# A nanobody against a Rhizobium HotDog ACOT-type protein

The target is a HotDog ACOT-type domain-containing protein from an unclassified Rhizobium, and the sequence may cover just one domain. The site is a face of β-strands bordered by loops, including one near the N-terminus. The binder is a nanobody, numbered sequentially rather than by an antibody scheme. All structures and binding effects here are predicted, not measured.

Target sequence: MECSDIPTGATNCLFAEMIFPEQANHYGTLYGAKGLEMMGRAAFVAASRFARQPVVMAATDSVRFRKPVPIGSLLEFTAVVTRCGHASMTVLVEATMENLTSGRRHQAMTGRFEMVAVNEHGRPAPLQNNCHVEILEETHS

Starting nanobody: QVQLQESGGGLVQAGGSLRLSCAVSGISGDPPPTYWYRQAPGKQRELVAIILTDGETEYADSAKGRFTISRDNTKNTVYLQMDNLKPEDTAVYYCNAPYSGGNYWGQGTQVTVSS

The predicted pose of the binder on its target:
Amino acid sequence: MECSDIPTGATNCLFAEMIFPEQANHYGTLYGAKGLEMMGRAAFVAASRFARQPVVMAATDSVRFRKPVPIGSLLEFTAVVTRCGHASMTVLVEATMENLTSGRRHQAMTGRFEMVAVNEHGRPAPLQNNCHVEILEETHS
Amino acid sequence: QVQLQESGGGLVQAGGSLRLSCAVSGISGDPPPTYWYRQAPGKQRELVAIILTDGETEYADSAKGRFTISRDNTKNTVYLQMDNLKPEDTAVYYCNAPYSGGNYWGQGTQVTVSS
Repeated sequence: MECSDIPTGATNCLFAEMIFPEQANHYGTLYGAKGLEMMGRAAFVAASRFARQPVVMAATDSVRFRKPVPIGSLLEFTAVVTRCGHASMTVLVEATMENLTSGRRHQAMTGRFEMVAVNEHGRPAPLQNNCHVEILEETHS
Repeated sequence: QVQLQESGGGLVQAGGSLRLSCAVSGISGDPPPTYWYRQAPGKQRELVAIILTDGETEYADSAKGRFTISRDNTKNTVYLQMDNLKPEDTAVYYCNAPYSGGNYWGQGTQVTVSS
């Protein structure tokens, strides 16, 4: 799974999950709460890489479930830090469903996550990168 | 195969406007989220604007109120309208889209804003 570090204001992280029966409701589609969990993990990775400090999730601003995600679907997540403040980061996450045989892709869900850098006591700590950390471009493969 | 092609860069005086285009080809189904980044000499590449698959947008603080990202789904082209340009906006501008396990970039287009 490829995850590209993007300079100041964003970390573009791309990874994929297959949807298995234990993740699904009795209609055979992904539980919304499970989808939210997956988006939250993507946000955590993006914020952690951006800050290079311990982070926690403080809130979600919006989560939208656009399409049901059937068992056997590939769900691909992109996460990017769009804004940061003194200790906080806003991470925008989009999950895209891909039909593995046709290759057609559809937006499945989106969410905005507020992530906070924390100290050893679990209290908010200033971002050490101060939103001005330079990040080198990664080569695509 | 997925290809991104930027165009519309150039030399403009401060206070002027430019419209950048990013033509996206090789996709199936909904358009991918598409990002505009820029890289000034000696600096890291930085996010400027985002347009999600559903058309929702987000902007870096440096771009808010001056730049507008949009998409024409019939042409699979993403635009960045840049108004009230400042010398600080001088950079190579790149479009970027994640797609099907890959992370694709255009070649970049130079924007130069003279005082």

## The CDR loops on the strand face

The first mutant combines N96T and S100R in CDR3 and appears to improve predicted binding. Binder Asn96 hydrogen-bonds to target Asn12, whereas threonine packs against target Ala10. Binder Ser100 hydrogen-bonds to target Glu98 and, through its backbone, Glu76. Arginine gives up the Glu76 bond but forms a salt bridge with Glu98, bonds to the backbone of target Gly103 and lies against target Arg105. Its reach and charge may outweigh repulsion from Arg105, though neither edit is tested alone. Both are carried forward.

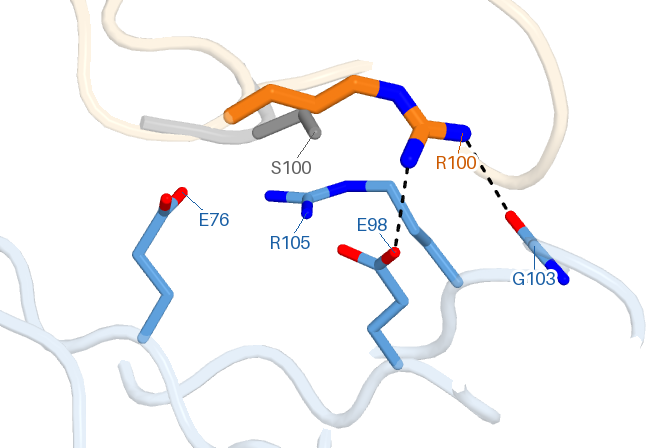
S100R beside target Glu76, Glu98, Gly103 and Arg105, with the old side chain gray, the new one orange and target residues blue. These views use one predicted model apiece and draw its polar contacts as dashes; the text counts only contacts that most of the models share.

The computed verdict on G29Y and P33H in CDR1, with Y59Q in CDR2, is sharply reduced binding. In the best design so far, binder Pro33 packs on target Glu94, while binder Gly29 and Tyr59 only graze target Arg105 and Arg83, respectively. The mutant cannot be placed reliably on the target, so its contacts offer no explanation. Replacing both a glycine and a proline could reshape CDR1. The edits are dropped.

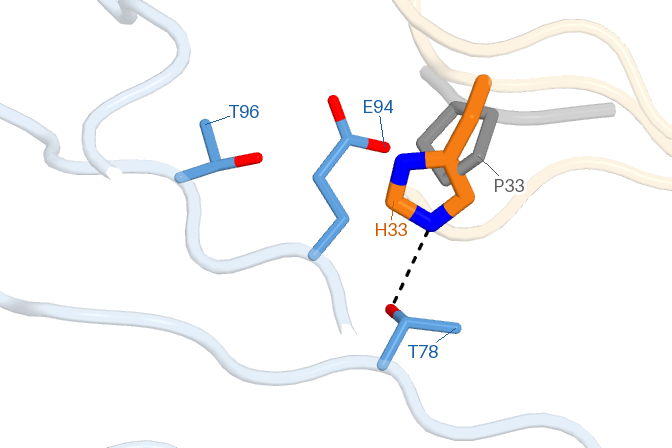
P33H with target Thr78, Glu94 and Thr96.

With P33S and the CDR2 edit D54N, predicted binding stays about where it is. Serine replaces proline's packing on target Glu94 with a hydrogen bond, while binder Thr53 loses its backbone bond to that glutamate. Uncharged Asn54 trades the aspartate's salt bridge with target Arg66 for a hydrogen bond to target Gln107. These exchanges may roughly cancel, and the best design so far stands.

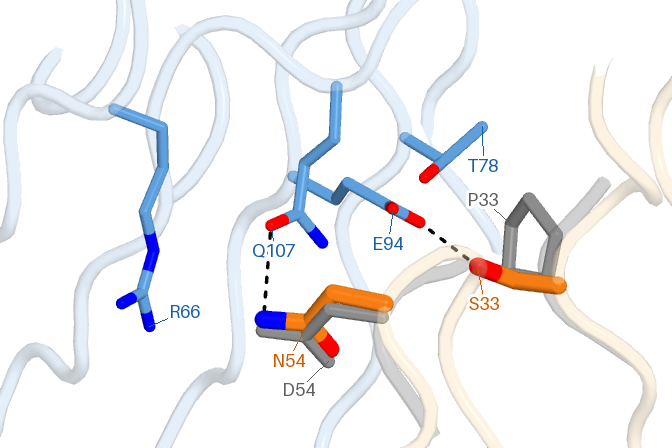
D54N and P33S with target Arg66, Thr78, Glu94 and Gln107.

## CDR3 and the target's N-terminal segment

Together, D30N, D54N and G101L appear to impair modelled binding. In CDR1, binder Asp30 contacts target Arg105, His106 and Gln107, whereas asparagine holds only the Arg105 backbone. Binder Asn54 again exchanges target Arg66 for a bond to Gln107. In CDR3, leucine replaces Gly101's backbone bond to target Glu76 with packing on Glu76 and Ala16. The nanobody also shifts on the target, making the loss hard to assign. This combination is not kept.

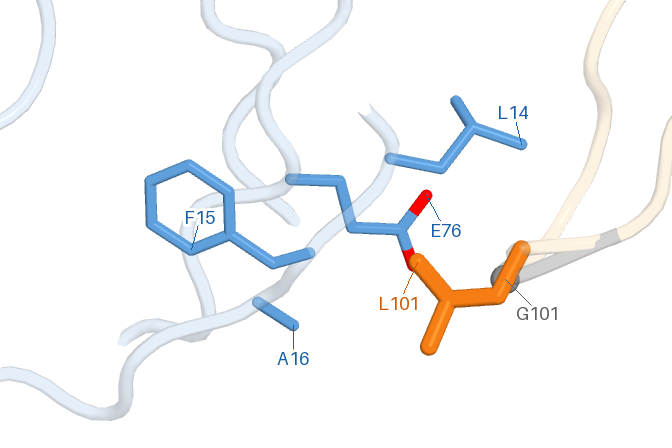
G101L with target Leu14, Phe15, Ala16 and Glu76.

For P98W with N103A, both in CDR3, the predicted verdict is much weaker binding. Binder Pro98 rests on target Leu14 and Thr78, and tryptophan extends that contact to Asn12. Binder Asn103 packs on target Ala10, but alanine merely brushes Cys3. The nanobody moves, and its Asp30 loses hold of target Arg105 through Gln107. The bulky ring may be accommodated only at the expense of contacts elsewhere. Neither edit is retained.

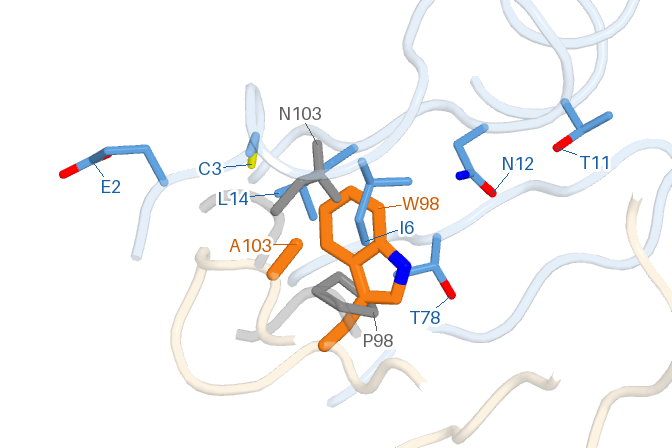
P98W and N103A near target Cys3, Asn12, Leu14 and Thr78.

Modelled binding drops steeply with D54L, Y99L and N103I. Leucine at binder position 54 packs on target Arg66 and Gln107 but cannot form a salt bridge. In CDR3, Tyr99 lies against target Arg105, whereas leucine finds no stable partner. Isoleucine at binder position 103 touches target Leu14 instead of Ala10. Binder Ser28 gains a backbone bond to Arg105, but binder Arg100 stops packing there. Losing side-chain support around that arginine may contribute. The mutant is set aside.

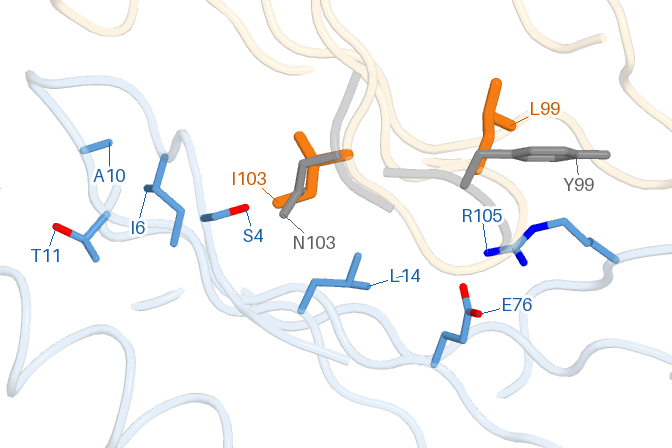
N103I and Y99L near target Ala10, Leu14, Glu76 and Arg105.

## CDR2, target Glu94 and the neighboring strands

The combination of P33S, T53I and G101L appears to strengthen predicted binding. Binder Ser33 hydrogen-bonds to target Glu94 where proline only packs. In CDR2, isoleucine loses Thr53's side-chain bond to Glu94 but keeps the backbone bond, and packs on target Glu94, Thr96 and Gln107. Binder Leu101 exchanges glycine's backbone bond for packing across target Leu14, Phe15, Ala16 and Glu76. Binder Asp30 loses its hold on target Arg105 through Gln107.

Added nonpolar contact plausibly pays for the lost bonds. However, P33S and G101L also occur in earlier mutants that bring no predicted gain, so context may matter and no single edit earns the credit. All three join the best design so far.

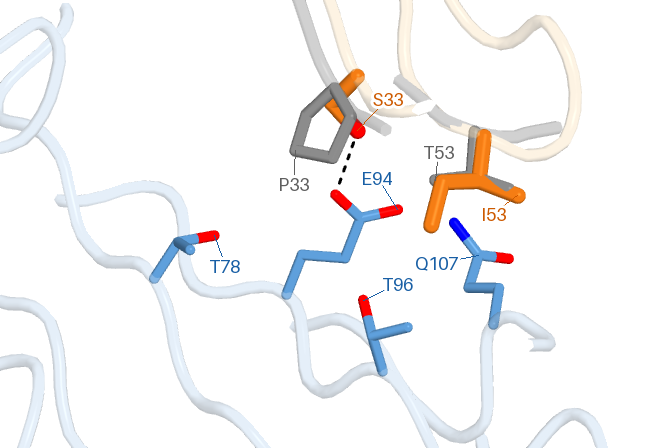
T53I and P33S with target Thr78, Glu94, Thr96 and Gln107.

The verdict on D54N with P98E is a large fall in computed binding. Binder Asn54 makes the same exchange as before, from target Arg66 to Gln107. Binder Pro98 packs on target Thr78, and glutamate touches both Thr78 and Leu14, but the nanobody changes position. A carboxylate without a positive partner may suit this patch poorly, and CDR3 also loses proline's rigidity. The pair is dropped.

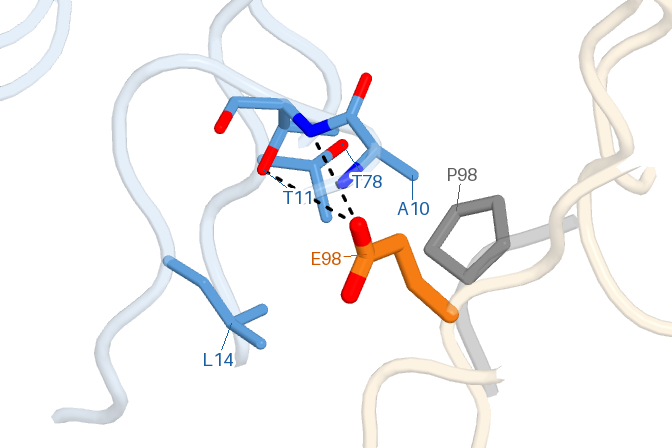
P98E with target Ala10, Thr11, Leu14 and Thr78.

When S33T is paired with L52W, predicted binding goes down sharply. Threonine preserves serine's hydrogen bond to target Glu94. In CDR2, Leu52 packs on target Leu92 and Glu94, and tryptophan adds Val93 and Thr110. Yet the nanobody shifts, and its Glu58 comes off target Thr82. The larger ring may disturb a close fit, although the threonine could share the blame. Neither edit is kept.

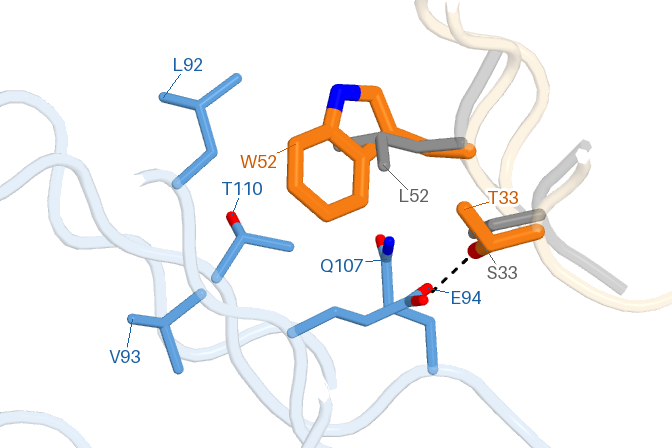
L52W and S33T with target Leu92, Val93, Glu94 and Thr110.

D54N alone appears to have essentially no effect on predicted binding. The salt bridge to target Arg66 again gives way to a hydrogen bond with Gln107. Elsewhere, binder Gln44 and Pro98 gain packing, while binder Ile53 and Arg100 lose some contacts. The charge at position 54 thus seems dispensable, which points to P98E as the likely cause of the earlier pair's large loss. Asp54 stays.

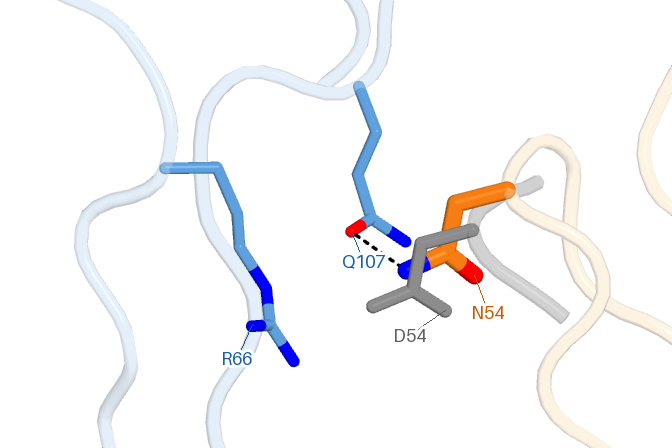
D54N with target Arg66 and Gln107.

The modelled verdict on L52I, with N103L and Y104F in CDR3, is greatly reduced binding. Isoleucine loses Leu52's packing on target Leu92 and only skims Glu94 and nearby residues. Binder Ile53 also loses its backbone bond to Glu94. Binder Leu103 packs on target Ala10, which asparagine now only grazes, and neither aromatic at binder position 104 holds a lasting contact. New contacts from binder Asp30, Gln44 and Asp54 evidently do not compensate. Isoleucine's branching close to the backbone may fit poorly at 52, though it is not tested alone. The edits are discarded.

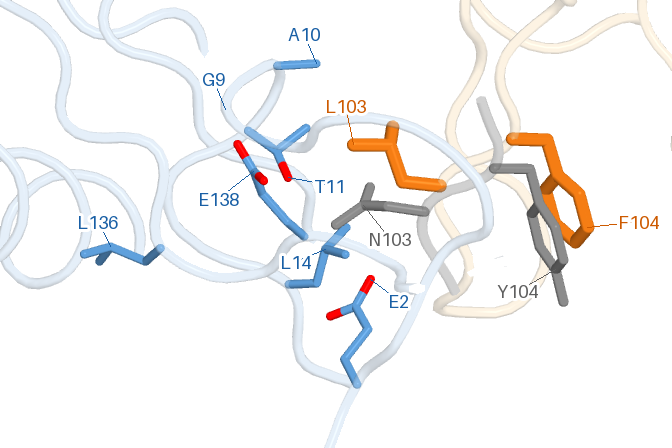
N103L and Y104F near target Gly9, Ala10, Thr11 and Leu14.

## CDR1 and CDR2 across the site

Predicted binding goes down with Y35F and P98A. In CDR1, Tyr35 packs on target Ala10 and Val80, while phenylalanine, lacking the hydroxyl, keeps only Val80. Alanine at binder position 98 hardly reaches target Thr78, on which proline rests. Both edits trim a contacting side chain, so either could account for the loss. The best design so far is unchanged.

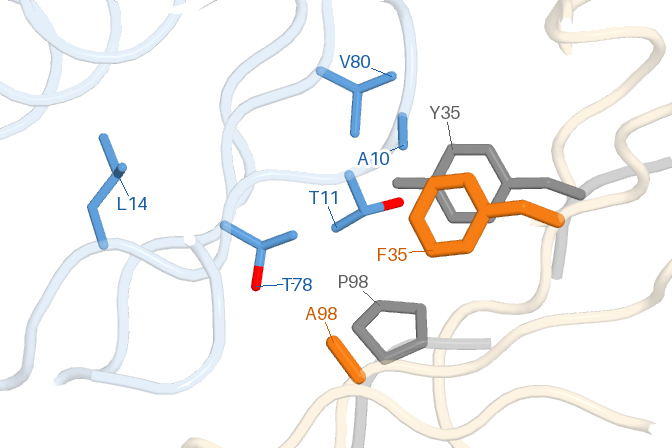
Y35F and P98A with target Ala10, Thr11, Leu14, Thr78 and Val80.

The mutant carrying Y35H, E56K and Y104F appears to weaken computed binding. The smaller histidine retains only glancing contact with target Ala10, Thr11 and Val80. In CDR2, lysine replaces Glu56's salt bridge to target Arg66 with a like charge close by. Binder position 104 still has no steady partner, and binder Glu58 loses its packing on target Thr82. Repulsion and thinner packing are both plausible causes, and the edits are not kept.

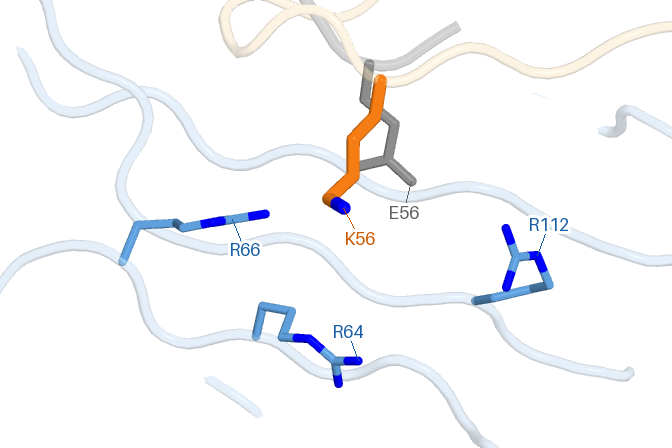
E56K with target Arg64, Arg66 and Arg112.

For D30N alone, the predicted verdict is improved binding. In the best design so far, binder Asp30 only brushes target Arg105 and His106. Asparagine packs on Arg105 and hydrogen-bonds to its backbone, perhaps because an amide can donate a bond where a carboxylate cannot. Binder Ile53 moves its packing from target Glu94 and Thr96 to Arg105, and binder Asp54 loses its salt bridge to target Arg66.

The earlier mutant containing D30N has other edits and starts from a well-engaged Asp30, which may explain its different outcome. Here the edit is carried forward.

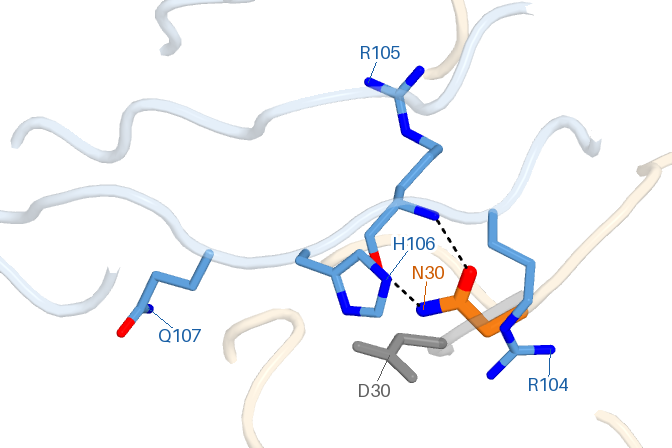
D30N with target Arg104, Arg105, His106 and Gln107.

With L52Y, modelled binding falls a long way. Tyrosine keeps leucine's contact with target Glu94 but leaves Leu92 for Gln107 and Thr110. The nanobody shifts, its Tyr35 moves from target Val80 to Leu92 and Glu94, and its Asn30 stops packing on target Arg105. This isolated edit supports the inference from the tryptophan and isoleucine mutants that position 52 depends on leucine's particular shape. Leu52 stays.

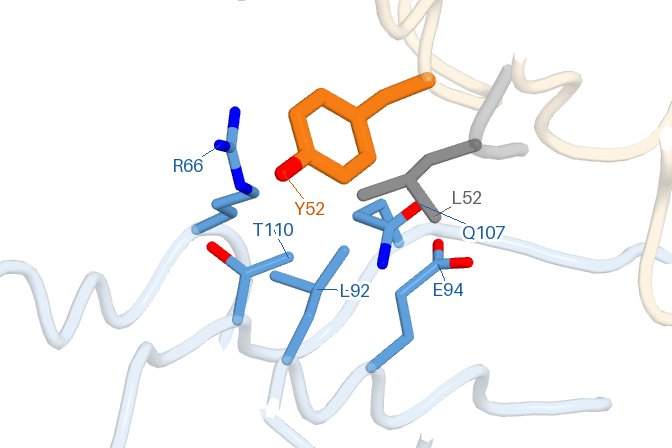
L52Y with target Arg66, Leu92, Glu94, Gln107 and Thr110.

## The whole interface

The best design overall carries D30N, P33S, T53I, N96T, S100R and G101L. It is predicted to bind far better than the starting nanobody, with a confidently modelled interface.

Final nanobody: QVQLQESGGGLVQAGGSLRLSCAVSGISGNPPSTYWYRQAPGKQRELVAIILIDGETEYADSAKGRFTISRDNTKNTVYLQMDNLKPEDTAVYYCTAPYRLGNYWGQGTQVTVSS

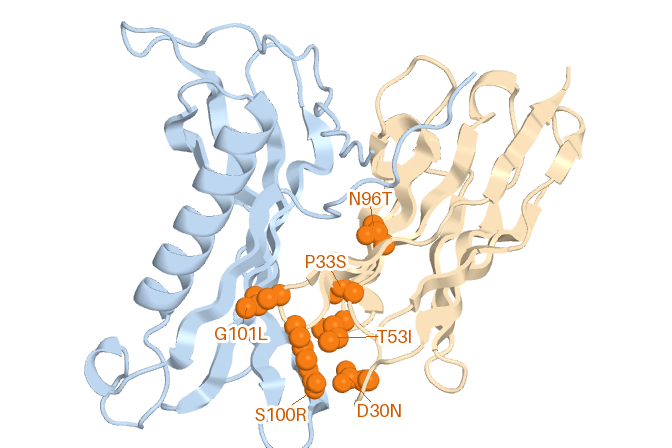
The final complex, with the target pale blue, the binder pale orange and side chains that differ from the start as orange spheres.

On the strand face, the predictions favor binder Leu52 against target Leu92 and Glu94, Pro98 against Leu14 and Thr78, and Tyr35 against Val80. Every mutant that replaces one of these fares worse, though only L52Y is tested alone.

Around that center, they favor a neutral amide at binder position 30 for the target's Arg105 backbone. Other preferences are supported only in groups. Binder Ser33 bonds to target Glu94, Ile53 packs on Arg105 and Gln107, and Leu101 covers Leu14 through Ala16. Binder Thr96 meets target Ala10, and Arg100 pairs with target Glu98.

The target's Arg66, Arg112 and Arg83 are met by acidic side chains at binder positions 56, 58 and 61, while position 54 tolerates aspartate or asparagine. Framework Trp105 lies along the target's N-terminal loop.

The predictions argue against aromatic bulk at binder positions 52 and 98, a negative charge at 98, a positive charge at 56, and smaller side chains at 35 and 98. They favor added packing that leaves the nanobody's placement intact, since every mutant that shifts it is predicted to bind less well.